Engineer: The target is 5-hydroxyisourate hydrolase: MSGATTSGATTSHLTTHVLDTATGTPAVGVEVVLERVGTPTPVATGTTDADGRVTRLGPDVLEPGTYLLRFATGAWYAASDTPTIFPEVCVTLTLDDPARHYHVPLLLSPFAYSTYRGS

The starting nanobody, numbered sequentially like the target, is: QVQLQESGGGLVQAGGSLRLSCTTSGFIDDEDFLSWFRQAPGEEREFVGAILSVIGYIDYADSVKGRFTISRDNAKNTFYLQMNSLKTEDTAVYYCARYSLSYDASGNQVWGQGTQVTVSS

Predicted structure:
């Protein structure tokens, strides 16, 4: 079932944000895939914008469940010939509250990352 | 738009200490990525350190680890770089920066104007 948990249609139920912590700037052009665990077809794909954000990654309301958020970090670093140990960053999330927005930032560097539920 | 202003730079002898301040025109949020950078003449701007309080994130460049500490005072809308055991190679213009990671804020990174630190032997 799709429905809005936020006003308008400018943001999806799940959003993300990628910051390049080595430069302190947004990580622009990172490909992101959202999948529901156990489903062969991705729920959504997106690409980080000029502010490092994906504000439309899937529907306004996600069915409760377990999701995998995949960041194509290897390809992103390869574009600048930067070595990394992360060909991909994958985050498994429980998304179970249709009334709440889920914002999941990624703090990214070539050999370390952090992620959390933001607001 | 939030504005940042550094202060506290100056001339100091090697081995000495300085504390730089970065005053913001708005509130500092726990989801603000607060950072310091520096630029020596003829060099590119380099990372010095950063904090993100919401998750206890702390990082410093290897060249300053153990000597520099970032802290903040939300009541004064200010964050700091405490620089101890200064070396001549720490001579640079120091810049503070802030970047909001909340979903509903502008993602714009904001920089201060810079403050000169000169370490003499």
């Amino acid at each position: 079932m799709s429905g809005a948990t936020t006003s308008g249609a400018t943001t999806s139920h799940l959003t993300t944000h990628v910051l390049d912590t080595a430069t302190g700037t947004p990580a622009v052009g990172v490909e992101v895939v959202l999948e529901r665990v156990g489903t062969p077809t991705p729920v959504a794909t997106g690409t980080t914008d000029a502010d490092g954000r994906v504000t439309r990654l899937g529907p306004d309301v996600l069915e409760p469940g377990t999701y995998l958020l995949r960041f194509a970090t290897g390809a992103w670093y390869a574009a600048s010939d930067t070595p990394t140990i992360f060909p991909e960053v994958c985050v498994t999330l429980t998304l179970d509250d249709p009334a709440r927005h889920y914002h999941v930032p990624l703090l990214l560097s070539p050999f370390a990352y952090s992620t959390y539920r933001g607001s | 738009q939030v504005q940042l202003q550094e202060s506290g730079g100056g001339l100091v002898q090697a081995g000495g200490s300085l504390r730089l301040s970065c005053t913001t025109s708005g509130f500092i949020d726990d989801e603000d990525f607060l950072s310091w950078f520096r630029q020596a003449p003829g060099e590119e701007r380099e990372f010095v350190g950063a904090i993100l309080s919401v998750i206890g994130y702390i990082d410093y460049a290897d060249s300053v680890k153990g000597r520099f500490t970032i802290s903040r005072d939300n009541a004064k809308n200010t964050f700091y770089l405490q620089m101890n055991s200064l070396k001549t190679e720490d001579t640079a213009v120091y810049y503070c920066a802030r970047y909001s990671l909340s979903y509903d804020a502008s993602g714009n990174q904001v920089w201060g104007q810079g403050t000169q630190v000169t370490v003499s032997s």

Analyst: All structures and changes in binding here are computational predictions, with no measurement to confirm them.

Engineer: What does S102R/Q109L do in the binder's CDR3?

Analyst: It is predicted to improve binding and becomes the incumbent. Binder position 102 keeps its backbone hydrogen bond to target R53. L109 rests against target T25, as the glutamine does, but gives up a hydrogen bond to the target's G24 backbone. Binder L101 also loses contact with target L19. These contacts don't explain the gain, and the pair leaves open which mutation is responsible.

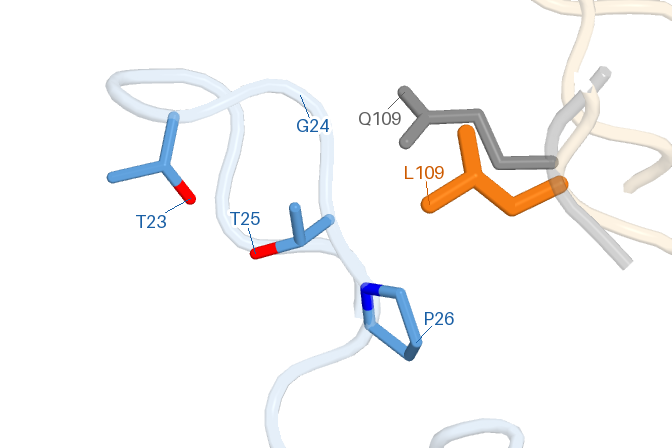
Q109L is shown beside target G24, T25 and P26, with the old side chain gray, the new one orange and target residues blue. The close-ups each come from a single predicted structure, whose polar contacts are dashed; the description keeps to bonds found in a majority of the models.

Engineer: How about R102D/N108K in the same loop?

Analyst: That is predicted to impair binding, so the incumbent stays. The backbone bond from position 102 to target R53 survives, but the side chain's charge is reversed. Binder N108 hydrogen-bonds to target D51, whereas lysine only grazes it. Either change could account for the decline.

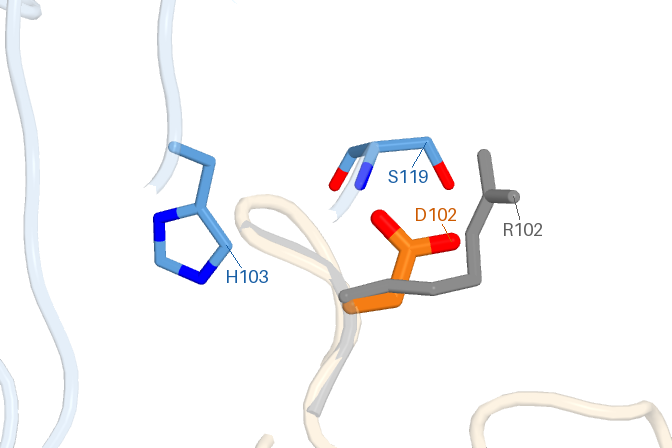
R102D is shown with target H103 and S119.

Engineer: And Y99I, also in CDR3?

Analyst: This mutation is predicted to be advantageous and is carried forward. Tyrosine lies against target H17, L19 and P26, with hydrogen bonds to H17 and the D51 backbone. Isoleucine gives up both bonds and settles against target L19, T25 and P26, while binder L101 regains its contact with L19. A compact, nonpolar side chain may fit the leucine and proline on these strands well enough to outweigh the lost bonds.

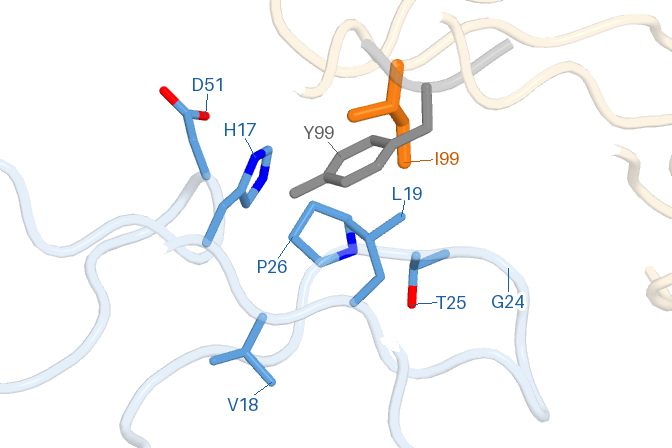
Y99I is shown among target H17, L19, T25, P26 and D51.

Engineer: What happens with Y57R in CDR2?

Analyst: It is predicted to be tolerated, with binding about the same, and is not adopted. Tyrosine sits against target T21 and L107, while arginine only brushes T21 and S114. The neighbors shift too: binder L52 gains target T21, binder I55 gains target L107 and S114, and both leave target Y116. Binder F33 loses T21. The gains and losses may roughly cancel.

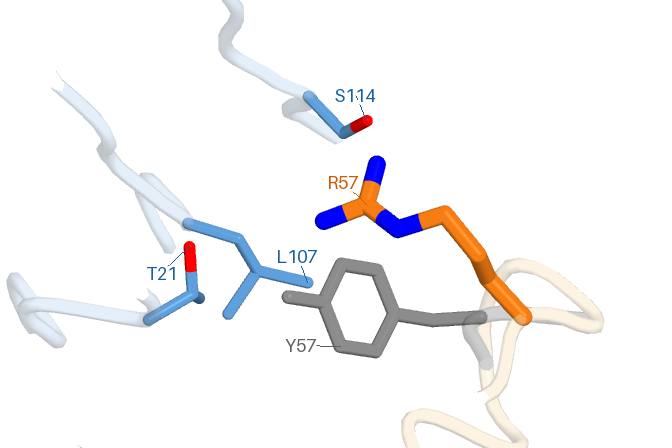
Y57R is shown with target T21, L107 and S114.

Engineer: Back in CDR3, what about S100F/R102G?

Analyst: The pair is predicted to be damaging, and the incumbent stands. Both positions still hydrogen-bond to target R53 through their backbones, so the contacts offer no explanation. Glycine might loosen the loop, or phenylalanine might add bulk without finding a partner.

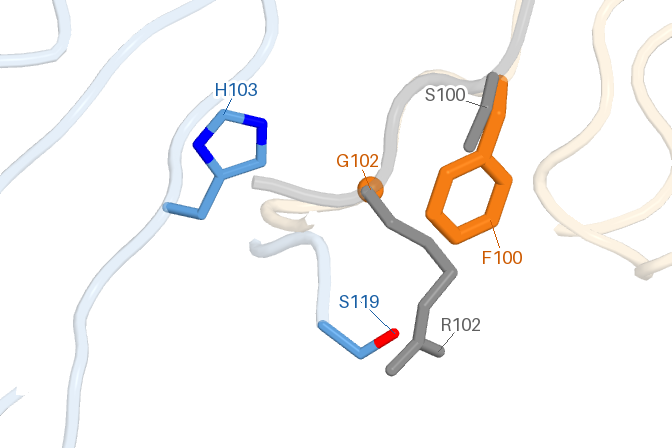
S100F and R102G are shown with target H103 and S119.

Engineer: What if R102S alone restores the starting serine?

Analyst: The reversion is predicted to impair binding, so R102 stays. Serine makes the same backbone bond to target R53, and the only contact lost is between binder I99 and target T25. This variant isolates a preference for arginine over serine. Since the bond doesn't involve the side chain, the benefit may be indirect, through loop shape or electrostatics.

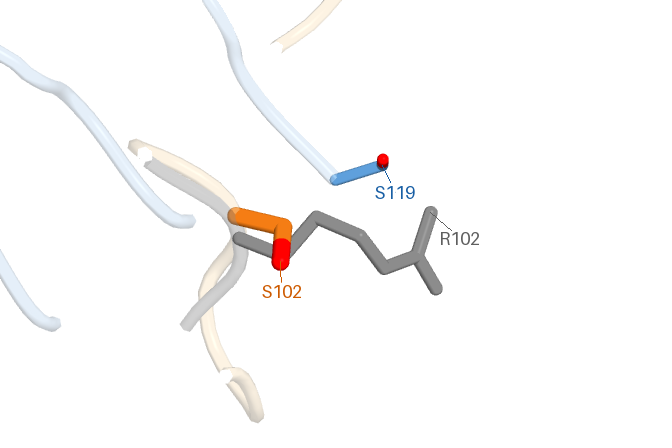
R102S is shown near target S119.

Engineer: How does Y57R/S106D fare, spanning CDR2 and CDR3?

Analyst: Together they are predicted to improve binding, and both join the incumbent. R57 now hydrogen-bonds to target T21 and S114 while keeping the tyrosine's contact with L107. Binder S106 has no steady partner, but D106 lightly touches the oppositely charged target R53. Framework residue F37 of the binder also gains target T25. Because Y57R alone is neutral, D106 may help the binder sit where arginine can reach those two hydroxyl-bearing residues, though its effect without R57 is unknown.

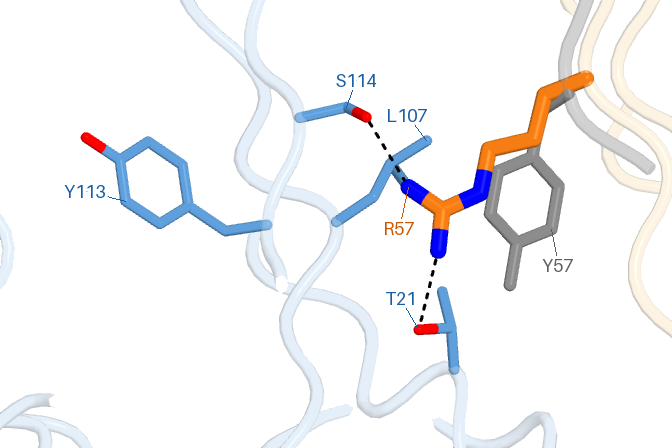
Y57R is shown with target T21, L107, Y113 and S114.

Engineer: What comes of L101T/D106Y in CDR3?

Analyst: This variant is predicted to be severely damaging and is set aside. Threonine keeps the backbone bond to target H103 and adds a hydrogen bond to target Y116, but loses leucine's packing against target H17 and L19. Y106 has no steady contact, so the light touch on target R53 goes too. A polar bond is probably poor compensation for lost hydrophobic packing, although both mutations may contribute.

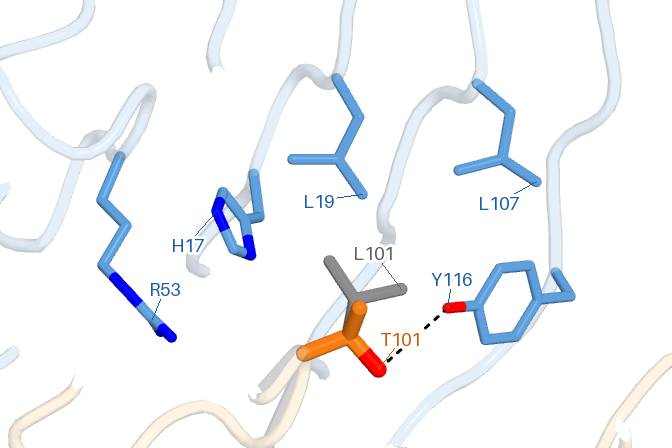
L101T is shown among target H17, L19, R53 and Y116.

Engineer: Turning to CDR1, what about E31I/F33Y?

Analyst: It is predicted to impair binding, leaving the incumbent in place. Binder E31 hydrogen-bonds to target S119, including its backbone, whereas isoleucine has no polar group and only skims that residue. Binder F33 covers target L19, T21 and G24, and tyrosine keeps just L19 and G24. The lost bonds are a plausible cause, but their effect can't be separated from that of the altered ring.

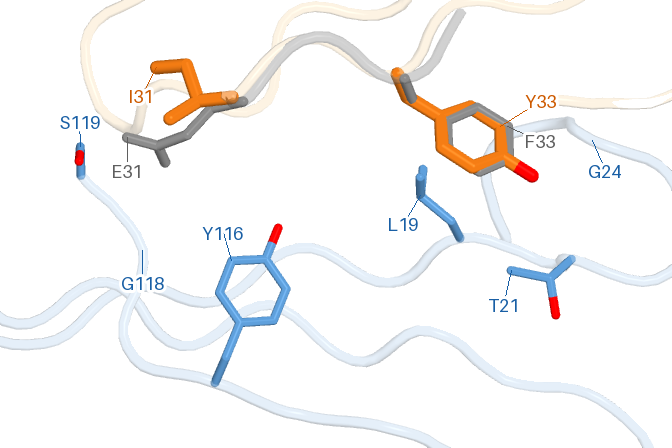
E31I and F33Y are shown with target L19, T21, G24 and S119.

Engineer: And F33L/S100F, across CDR1 and CDR3?

Analyst: That combination is predicted to impair binding sharply, so neither is kept. L33 retains target L19 but loses T21 and G24, while F100 simply keeps the backbone bond to target R53. The binder's framework loses contacts as well, F37 with target T25 and F47 with target T23 and G24. Binder R57, I99 and N108 gain packing against target S114, G24 and D51, respectively, apparently without making up the difference. The F33 ring may help seat the neighboring framework, though S100F could share the blame.

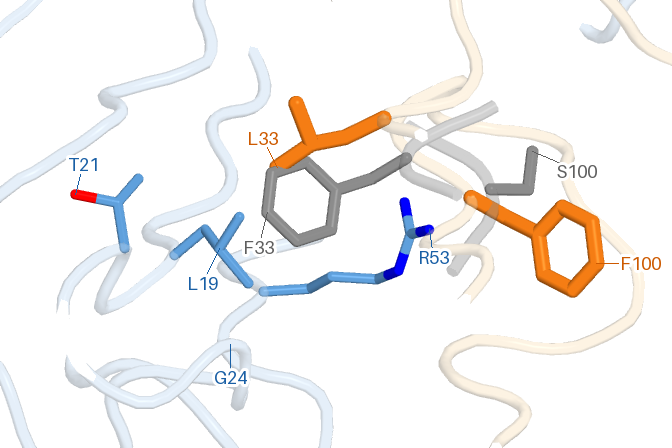
F33L and S100F are shown with target L19, T21, G24 and R53.

Engineer: What is the outcome for I99K/R102S in CDR3?

Analyst: It is predicted to be damaging, and the incumbent holds. Lysine preserves packing against target L19 and P26, and adds a salt bridge to target D51 and a hydrogen bond to its backbone. However, it also puts positive charge near target R53. Binder A105 loses its backbone bond to R53, and binder F33 loses target T21. Repulsion may offset the salt bridge, but R102S is unfavorable alone, so lysine's own effect is unclear.

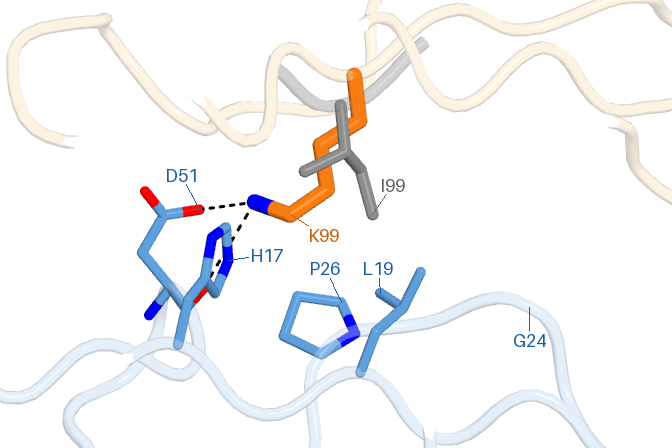
I99K is shown with target L19, P26 and D51.

Engineer: How about L101M/Y103H in that loop?

Analyst: The pair is predicted to be tolerated, with no real change, so the incumbent remains. Methionine keeps leucine's contacts with target H17, L19 and H103 and also reaches P105. The binder's new histidine, like the tyrosine, lies against target H101, H103 and S119 and pairs backbones with S119. It gains another bond to the S119 backbone but loses the one to target R53. Binder A105 also loses R53, and binder F33 loses target T21. Preserving the packing at 101 and 103 may be what keeps the result level.

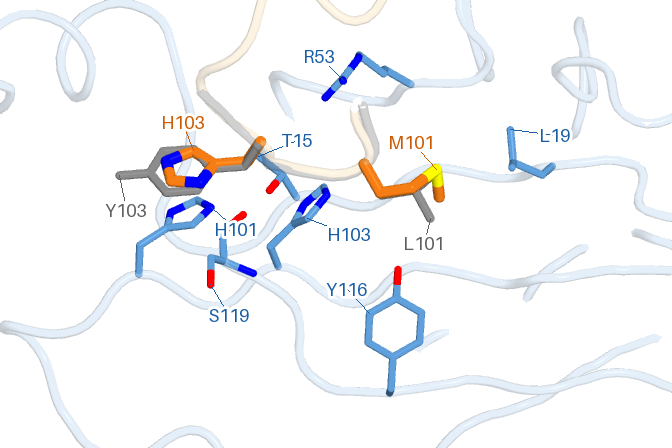
L101M and Y103H are shown with target L19, R53, H101, H103 and S119.

Engineer: What does I55Y do in CDR2?

Analyst: It is predicted to impair binding and is dropped. Isoleucine leans on target Y116, and tyrosine keeps that contact while adding target S114. The contacts don't account for the decline, though the larger ring may fit less comfortably here.

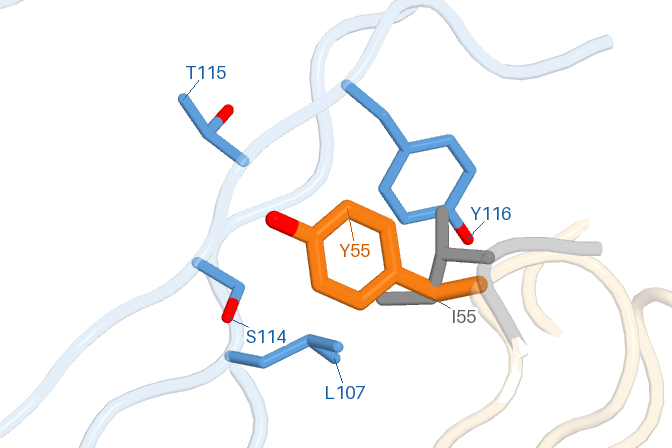
I55Y is shown beside target L107, S114 and Y116.

Engineer: What about E31H/A105D, in CDR1 and CDR3?

Analyst: The incumbent stays, as this variant is predicted to be damaging. H31 loses glutamate's hydrogen bonds to target S119, and D105 loses alanine's backbone bond to target R53, each retaining only a faint contact. Binder L52 trades target L107 and Y116 for T21, which binder F33 loses, and binder I55 gains target S114. The missing bonds could explain the result. An aspartate near an arginine does not necessarily form a salt bridge.

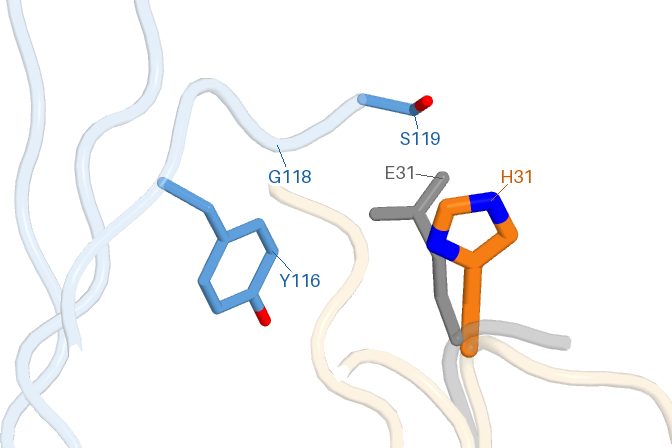
E31H is shown with target Y116, G118 and S119.

Engineer: And L101D/A105E, both in CDR3?

Analyst: They are predicted to impair binding greatly and are rejected. No reliable pose emerges, so the new contacts can't be described. In the incumbent, L101 nestles against target H17 and L19, and the backbones of L101 and A105 bond to target H103 and R53, respectively. Burying a charge in leucine's place would probably be costly, but the glutamate may matter too.

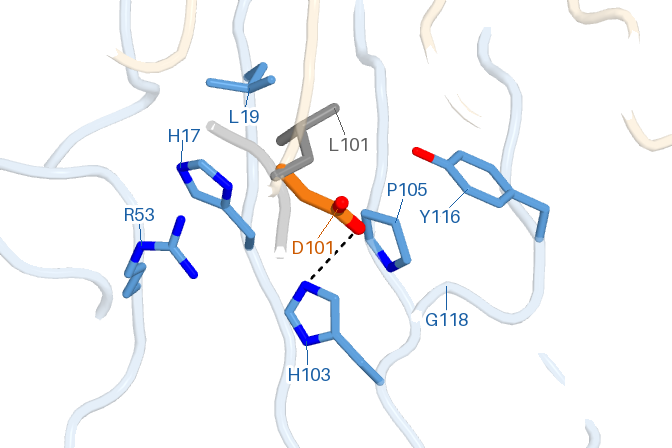
L101D is shown among target H17, L19, R53 and H103.

Engineer: How does R102D/N108K behave on the present incumbent?

Analyst: Here it is predicted to be highly damaging, and it is again left out. K108 forms a salt bridge with target D51, which asparagine now only grazes, and D102 keeps the backbone bond to target R53. Those contacts don't explain such a large loss. Given the R102S result, replacing arginine with an opposite charge is a reasonable suspect.

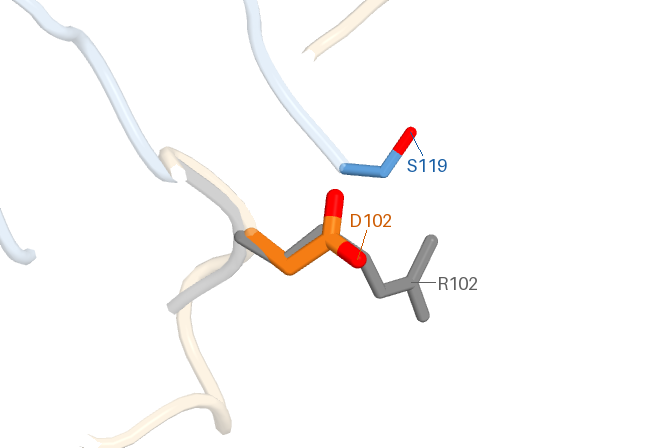
R102D is shown near target S119.

Engineer: What happens with F33T in CDR1?

Analyst: This mutation is predicted to impair binding, so F33 stays. Threonine touches target L19 but no longer reaches T21 or G24. Binder L52 and I55 both leave target Y116, and L52 also leaves target L107. They pick up target T21 and S114, respectively, and binder N108 settles against target D51. The broad phenyl ring seems to cover a surface that a small polar side chain cannot, and it may also keep CDR2 in position.

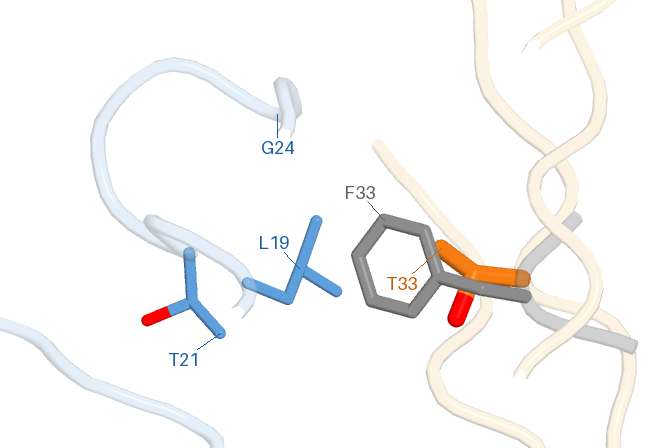
F33T is shown with target L19, T21 and G24.

Engineer: Which design comes out best overall?

Analyst: The incumbent carrying Y57R/Y99I/S102R/S106D/Q109L is predicted to bind far better than the start, with a confidently modelled interface. Its sequence is: QVQLQESGGGLVQAGGSLRLSCTTSGFIDDEDFLSWFRQAPGEEREFVGAILSVIGRIDYADSVKGRFTISRDNAKNTFYLQMNSLKTEDTAVYYCARISLRYDADGNLVWGQGTQVTVSS

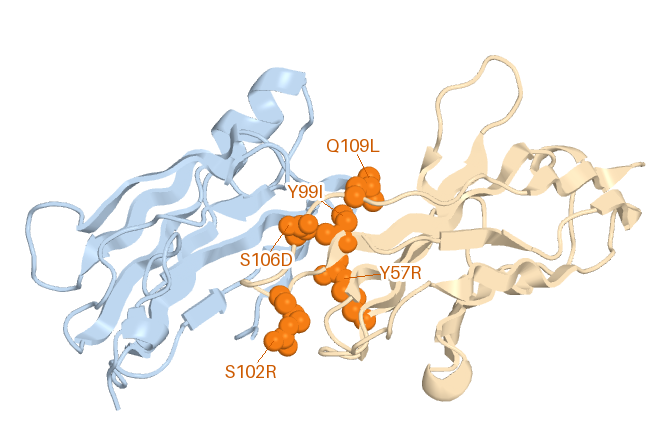
The final complex is shown with the target pale blue, the binder pale orange and the side chains that differ from the start as orange spheres.

Engineer: What does this target want from a binder?

Analyst: The predictions favor nonpolar cover around target L19: phenylalanine at binder position 33, isoleucine at 99 and leucine at 101, where methionine is tolerated alongside Y103H. Binder F37 and F47 extend that cover over target T23 to T25, while binder L52, V54 and I55 gather around target Y116.

For polar contacts, they favor binder E31 bonding to target S119, and binder R57, accompanied by D106, bonding to target T21 and S114. The CDR3 backbone holds target R53 through positions 100, 102, 103 and 105. An aromatic ring suits binder position 103, and arginine is preferred at 102 even though its contact is through the backbone.

They disfavor shrinking binder F33, putting tyrosine at 55 and replacing R102. On the evidence of paired mutations, they also disfavor polar or acidic residues at 101, phenylalanine at 100, acids at 105 and the loss of E31. Variants that preserve the hydrophobic packing and R102 generally fare better than those that give up either while gaining a hydrogen bond or salt bridge.